The binder covered a surface of the target where a helix lies beside several strands. Leucine, methionine, phenylalanine and isoleucine side chains form a hydrophobic patch there, bordered by polar and charged residues. The target was a putative restriction endonuclease domain-containing protein from Cyanophyceae, possibly a single domain of it, and the binder was a helical minibinder of 94 residues. All structures and outcomes described here were computed, and none was measured in an assay.

Target sequence: MKAARSAAFKNFSGLLKASIDCINQVVEDLKIACAFTELRCTFGDASIVPDICVFRWERIPRDRDEQIANKFLIYPDWTIEILSPKQSPNKVLANILHCIENGTELGWMLDPEEQNIFVISSDRRIQMYTGSQSVLVLSGVDLTLTVTQIFDWLNF

Starting binder sequence: SEEERERRLRLKGDFAGMQMRVLLYPYDPALGLEVADILDELTEALPYEALREAVREADALVDEFYASDRSSPAAREEFRRKVRAAEEKYRARM

Predicted structure:
Amino acid sequence: MKAARSAAFKNFSGLLKASIDCINQVVEDLKIACAFTELRCTFGDASIVPDICVFRWERIPRDRDEQIANKFLIYPDWTIEILSPKQSPNKVLANILHCIENGTELGWMLDPEEQNIFVISSDRRIQMYTGSQSVLVLSGVDLTLTVTQIFDWLNF
Amino acid sequence: SEEERERRLRLKGDFAGMQMRVLLYPYDPALGLEVADILDELTEALPYEALREAVREADALVDEFYASDRSSPAAREEFRRKVRAAEEKYRARM
Repeated sequence: MKAARSAAFKNFSGLLKASIDCINQVVEDLKIACAFTELRCTFGDASIVPDICVFRWERIPRDRDEQIANKFLIYPDWTIEILSPKQSPNKVLANILHCIENGTELGWMLDPEEQNIFVISSDRRIQMYTGSQSVLVLSGVDLTLTVTQIFDWLNF
Repeated sequence: SEEERERRLRLKGDFAGMQMRVLLYPYDPALGLEVADILDELTEALPYEALREAVREADALVDEFYASDRSSPAAREEFRRKVRAAEEKYRARM
């Protein structure tokens, strides 16, 4: 268990929990998609562990018992990374670009310190969202979120 | 406030660096990382007026490259040349 890191990073813990709850509230019961925290994904000759990743329901790997597989050897449809304080965005961007290059539809990079969200789309455009702007979400997901709403989920 | 304007300007510099890295990733990812690292250094080190000029120039270069035929080696080499020239100019003002 990595309790010391989890306990010390207030913005990360709160944002992670709220993001998972928000996404799965909309998509999981309808079998549209499922969000996972800190799930190891192995593809393109590398492994990454996104803070949050989202798979469309039909892409979730399952074993012969129809249970979710122990290993995800496939890229996510939507990957979400949360910057630590003073962390260079370039380190986190490498993981997102690895995903996009291998087929991921959407990447988010959340910056709690600056209160902005960078969105990388499959055509390799990057957009910065702030304030009351609605952030692009995975296609087919009925979710409307502003940057302010996302960061308000943290206990600030 | 002046402090808020400076903070947002430094953020724009960081964003331009990320855009350059994203643009270069399919063609020369090592160069993309290099230019992003350079912009990170400049956005931390440049005095305000030089930073303002550098960010405006970086934004213009990014926009120009988005509008170009990015699959063209000539377009990529021209972008690379311009980025390197701007770096040299602004390092002299750090």

In the starting model, the binder's first helix made most of the interface. Its Leu11, Phe15, Met18, Gln19 and Val22 lay across the target's patch, while its Arg7, Arg21, Tyr25 and Pro26 reached the margins. Each trial mutated the current lead, initially the starting design, and was compared with it. Only improvements were carried forward.

In trial 1, R7H/F15D was predicted to be harmful. On the binder's first helix, Arg7 had formed a salt bridge with target Glu114, and His7 made a hydrogen bond in its place. Phe15 had rested against target Phe118, Ile126, Gln127 and Met128, whereas Asp15 only grazed this patch. New hydrogen bonds from binder Gln19 to the target backbone at Arg124 and Ile126 did not make up the difference. Trading a hydrophobic ring for a short acid was a plausible cause, although the lost salt bridge may have contributed.

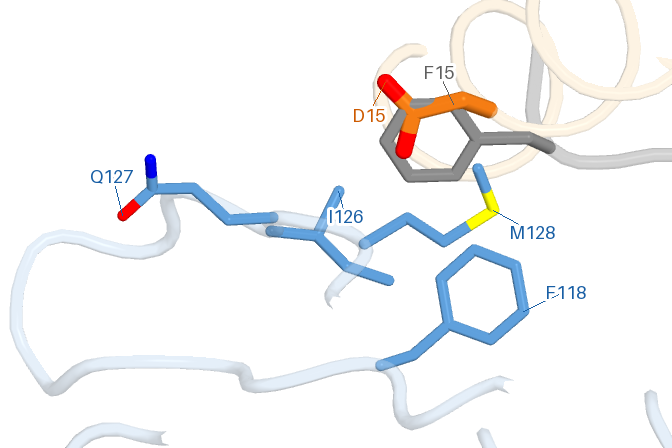
F15D beside target Phe118, Ile126, Gln127 and Met128, with the old side chain in gray, the new one in orange and target residues in blue. In every panel, a dashed line is a polar contact in that particular model; the text follows the consensus of the predictions, so the two can differ.

Trial 2 tested M18F, which was predicted to be very harmful. Binder Met18 had fitted among target Pro89, Leu93, Met109, Phe118 and Ile126, and the mutant could not be placed reliably on the target. Phenylalanine is also hydrophobic, so the difficulty was probably shape: a broad, rigid ring cannot bend into a space as methionine can.

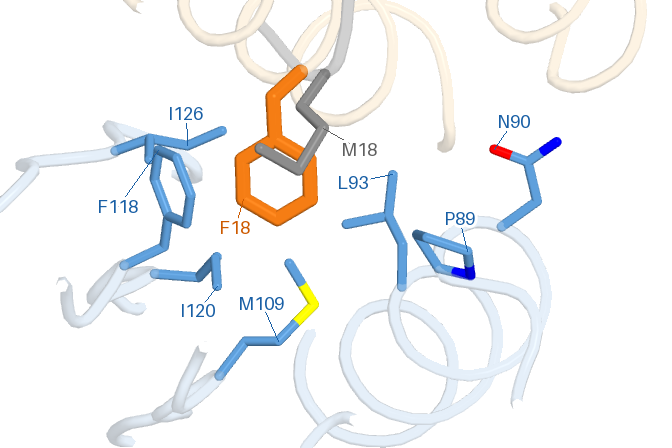
M18F among target residues including Leu93, Met109, Phe118 and Ile126.

F15P, in trial 3, was predicted to be strongly harmful. It removed the binder ring that had covered target Phe118, Ile126, Gln127 and Met128, and no dependable model of the complex emerged. Proline offers much less contact surface and lacks the backbone NH needed within a helix, so it may also have distorted the main binding helix.

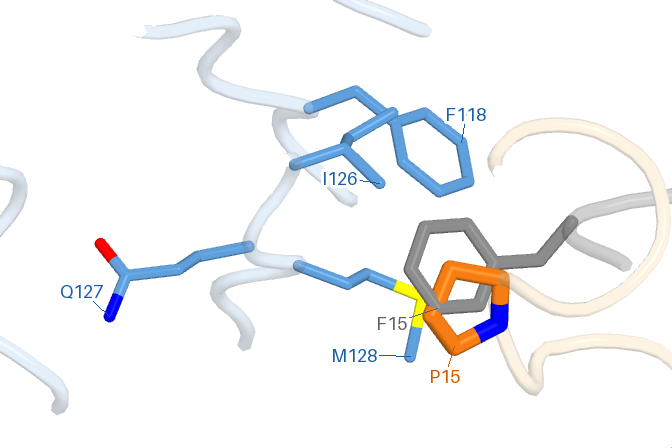
F15P with target Phe118, Ile126, Gln127 and Met128.

In trial 4, F15Y/M18V was predicted to be very harmful. Both binder positions had faced target Phe118 and Ile126, and the mutant's placement was uncertain. Tyrosine added a hydroxyl near a largely nonpolar surface, while valine was shorter than methionine and less suited to a helix. Either mutation could have been responsible.

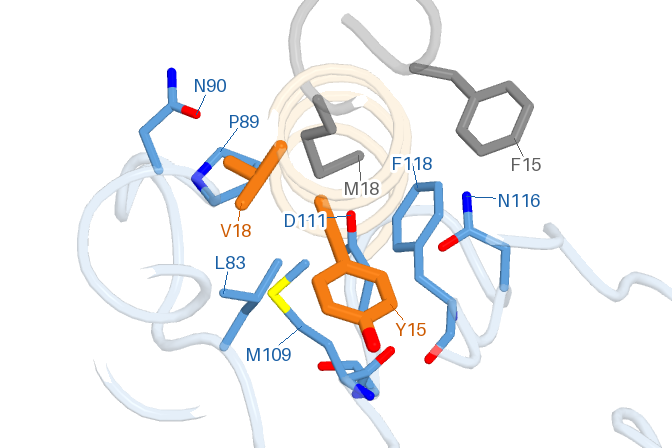
M18V and F15Y laid onto the earlier design's pose, near target residues including Pro89, Asn90, Met109 and Phe118.

Trial 5 combined F15Y/M18L and was predicted to be harmful. Again the binder's contacts with the patch could not be established. The penalty was smaller than in trial 4, which differed only at binder position 18, suggesting that leucine's longer reach or greater helix propensity served better than valine alongside Tyr15.

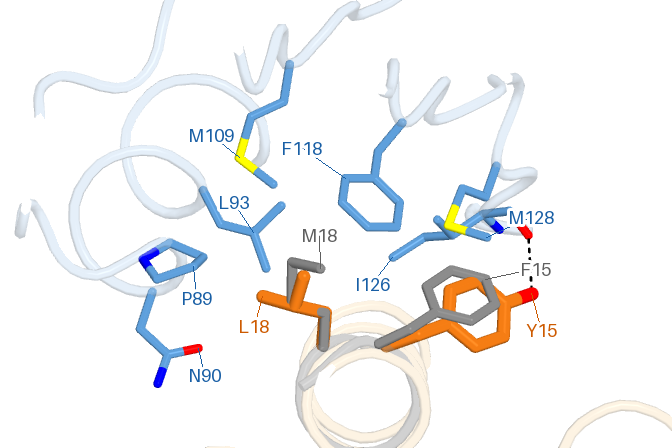
M18L and F15Y near target residues including Leu93, Met109, Phe118, Ile126 and Met128.

The Q19L/Y25V pair of trial 6 was predicted to be severely harmful. Binder Gln19 had touched target Ile126, and binder Tyr25, farther along the same helix, had lain against target Leu97 and Glu101. The new geometry was unresolved. Valine was probably too short to cover the target helix as tyrosine had, but the loss of the glutamine's polar group could not be assessed separately.

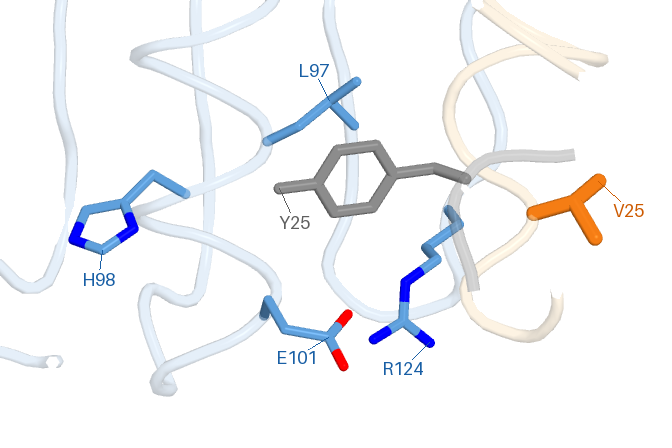
Y25V laid onto the earlier design's pose, with target Leu97, His98, Glu101 and Arg124.

For trial 7, A36Y/Y66E was predicted to be very harmful. Ala36, on the binder's second helix, had been at the limit of contact with target Asn90, and Tyr66, on the third, had leaned against target Arg125. No trustworthy arrangement was found for the mutant. Glutamate might have been expected to suit the arginine, so crowding by the large Tyr36 was one possible explanation, though an untested one.

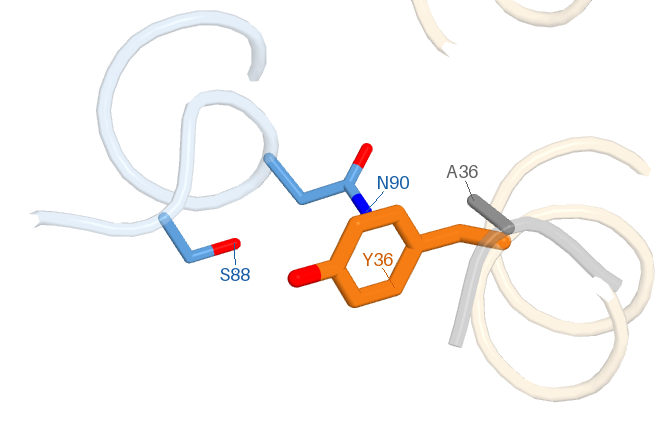
A36Y laid onto the earlier design's pose, beside target Ser88 and Asn90.

M18D was predicted to be harmful in trial 8. The contacts of binder Met18 with target Leu93, Met109 and their neighbours gave way to an uncertain binding mode. Aspartate carries its charge close to the backbone, and probably could neither fill the hydrophobic space nor extend its polar end beyond it.

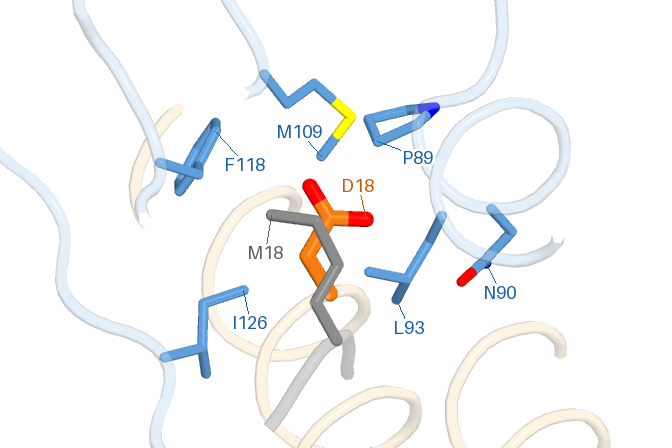
M18D laid onto the earlier design's pose, with target Pro89, Asn90, Leu93, Met109, Phe118 and Ile126.

Trial 9 introduced R7K/V22F, predicted to be highly harmful. Binder Arg7 had paired with target Glu114, and binder Val22 had nestled among target Leu93, Leu97, Arg124 and Ile126. The mutant's contacts could not be assigned with confidence. Since lysine preserved the positive charge, an oversized ring at position 22 seemed the likelier cause.

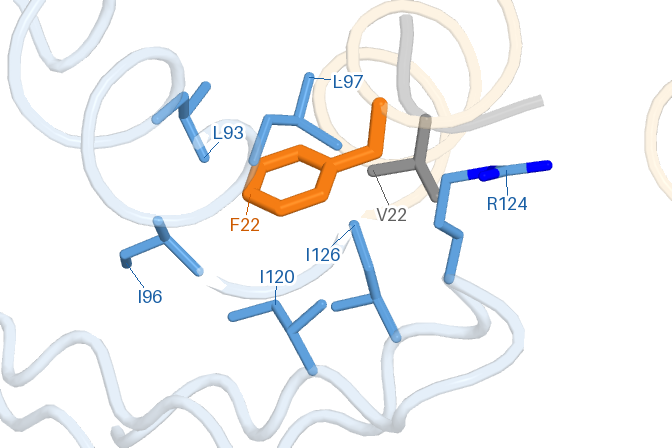
V22F among target residues including Leu93, Leu97, Arg124 and Ile126.

In trial 10, L11F/L33A was predicted to be harmful. Binder Leu11 had contacted target Met128, while Leu33, on the binder's second helix, had only brushed target Asn90. The resulting model was too uncertain to show new contacts. The ring may have fitted poorly, or the alanine may have weakened the binder's own helix packing.

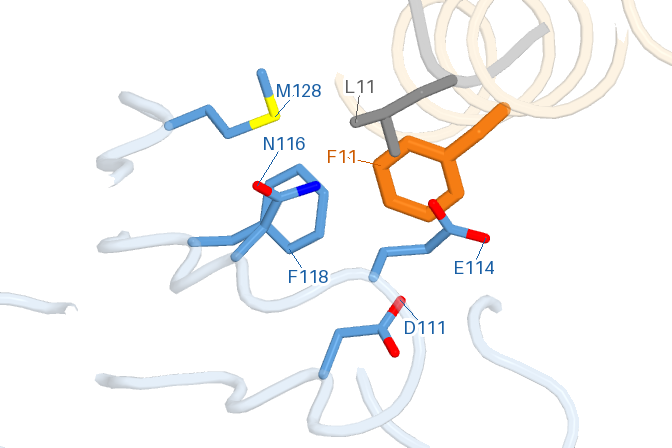
L11F with target Asp111, Glu114, Asn116, Phe118 and Met128.

V22I, the sole mutation of trial 11, was predicted to be harmful. It added just one methylene group to a binder side chain surrounded by target Leu93, Leu97, Arg124 and Ile126, yet the binder no longer had a well-defined position. Together with trial 9, this suggested little spare room around Val22.

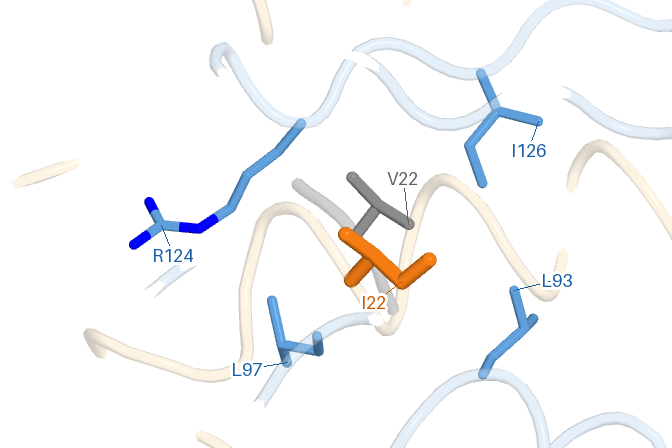
V22I with target Leu93, Leu97, Arg124 and Ile126.

In trial 12, M94I was predicted to be helpful, and the mutant became the current lead. Neither methionine nor isoleucine at this C-terminal binder position made consistent contact with the target. Elsewhere, binder Tyr66 gained a hydrogen bond to target Arg125, but the contacts did not explain how so remote a mutation helped.

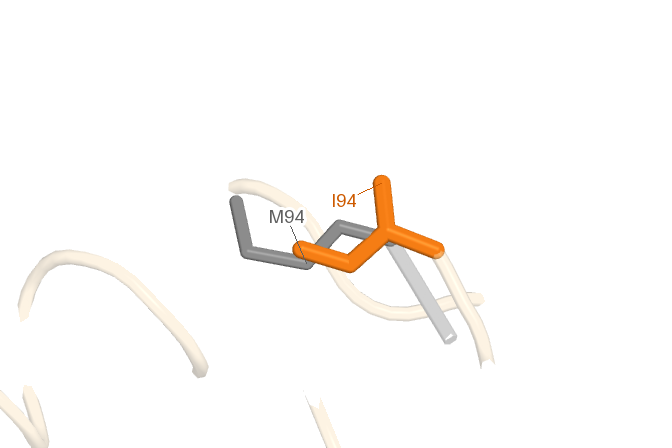
M94I with the old binder laid onto the new pose, and no target residue close enough to be drawn.

Trial 13 applied F15Y/M18K, which was predicted to be very harmful. Binder Tyr15 kept the contacts of Phe15 and added a hydrogen bond to the backbone of target Ile126. Binder Lys18, like Met18, lay against target Leu93, Met109, Phe118 and Ile126. The preserved contacts did not account for the decline. One possibility was the cost of removing water from the new polar groups, particularly the lysine amine, which showed no hydrogen bond to the target.

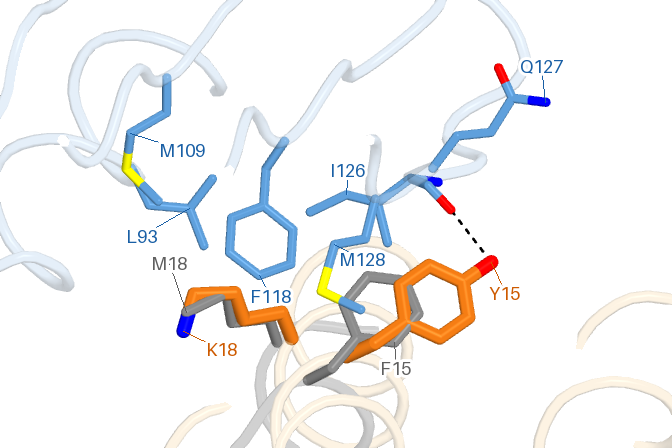
F15Y and M18K with target Leu93, Met109, Phe118, Ile126, Gln127 and Met128.

F15L/P26A was predicted to be strongly harmful in trial 14. Binder Phe15 had spanned target Phe118 and Met128, and binder Pro26 had met target Arg124. The mutant yielded no reliable complex. Leucine may have covered the patch less fully than the flat ring, though replacing the proline could also have altered the end of the first helix.

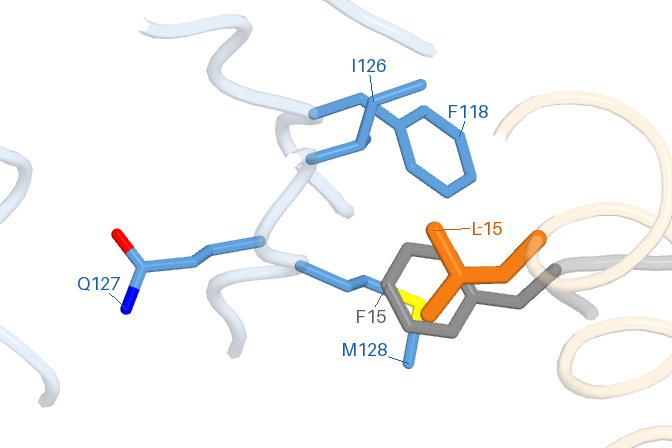
F15L with target Phe118, Ile126, Gln127 and Met128.

In trial 15, R21L/E78R was predicted to be very helpful, and both mutations entered the current lead. Binder Arg21 had donated a hydrogen bond to the backbone of target Asn90, whereas Leu21 lay against Asn90, Leu93 and Leu97 along the target helix. Binder Tyr25 gained contacts with target Ala94 and His98, and binder Leu33 with Asn90. Position 78, on the binder's fourth helix, had no persistent target contact before or after. A closer hydrophobic fit at position 21 was the more direct explanation, but the two mutations were not tested apart.

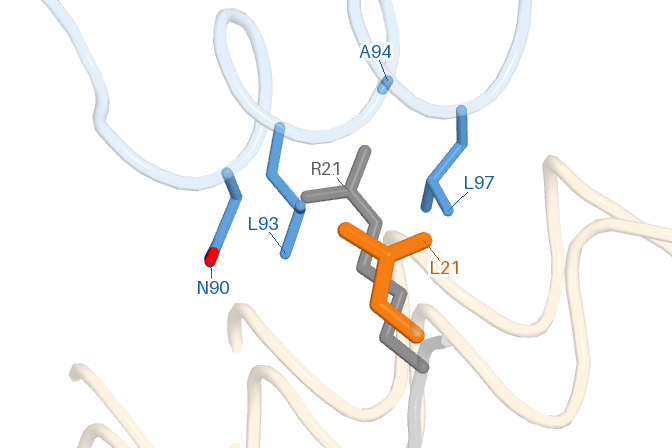
R21L with target Asn90, Leu93, Ala94 and Leu97.

Trial 16 paired M18K/Y66R, was predicted to be helpful, and supplied the new current lead. Binder Lys18 retained methionine's contacts with target Leu93, Met109 and Phe118, lost the one with Ile126, and formed a hydrogen bond to target Asn90. Binder Arg66 gave up tyrosine's hydrogen bond to target Arg125 and placed a like charge near it, which would ordinarily be unfavorable. Binder Pro26 gained contact with target Arg124, while binder Val22 lost contact with Leu93.

Lysine's hydrocarbon stem could plausibly stand in for methionine once its amine had a partner. The contrast with trial 13 might have reflected the retained Phe15, or the removal of the nearby positive charge of Arg21, but neither mutation could be credited alone.

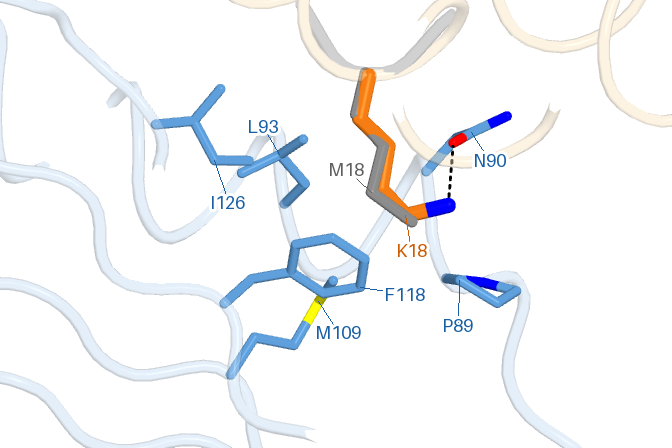
M18K with target Pro89, Asn90, Leu93, Met109, Phe118 and Ile126.

L11H, in trial 17, was predicted to be harmless, with essentially no change, and was not retained. In the current lead, binder Leu11 rested against target Glu114. His11 formed a hydrogen bond to that glutamate and touched target Met128. At this edge of the interface, the new bond may simply have repaid the cost of displacing water.

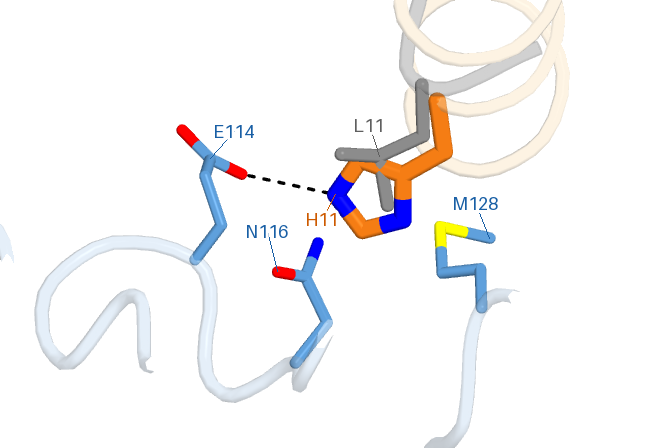
L11H with target Glu114, Asn116 and Met128.

In trial 18, D14T/Y25F was predicted to be harmless but brought no gain, so the current lead stood. Binder Asp14 had only skimmed target Phe118, and Thr14 made no lasting contact. Binder Phe25 preserved the contacts of Tyr25 with target Ala94, Leu97, His98 and Glu101, suggesting that the ring mattered more than the hydroxyl.

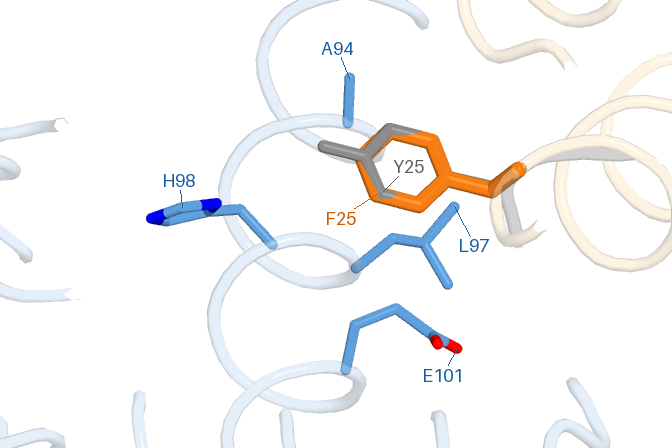
Y25F with target Ala94, Leu97, His98 and Glu101.

The best design overall was that of trial 16, carrying M18K/R21L/Y66R/E78R/M94I. It was predicted to be a large improvement on the start, and its interface was modelled with confidence. In that model, binder Asp37 and Asp40 joined Lys18 in hydrogen bonding to target Asn90.

Final binder sequence: SEEERERRLRLKGDFAGKQMLVLLYPYDPALGLEVADILDELTEALPYEALREAVREADALVDEFRASDRSSPAARERFRRKVRAAEEKYRARI

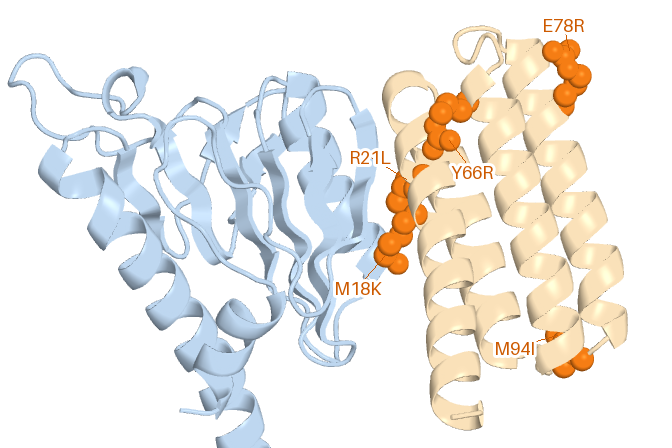
The whole final complex, with the target in pale blue, the binder in pale orange and side chains that differ from the start as orange spheres.

Overall, the predictions favored a binder helix fitted closely to the target's hydrophobic patch. They favored phenylalanine at binder position 15, over target Phe118, Ile126 and Met128, where every variant carrying a replacement fared worse, although only proline was tested alone. Position 18 suited a long, flexible side chain: methionine, or lysine in a setting where it reached target Asn90. Position 22 suited the compact valine. Along the target helix, the favored designs had leucine at binder position 21 and an aromatic ring, tyrosine or phenylalanine, at 25. At the margins, they kept binder Arg7 paired with target Glu114 and offered polar partners to target Asn90, while binder position 11 accepted leucine or histidine. The predictions argued against proline at 15, a rigid ring or short acid at 18, and added bulk at 22.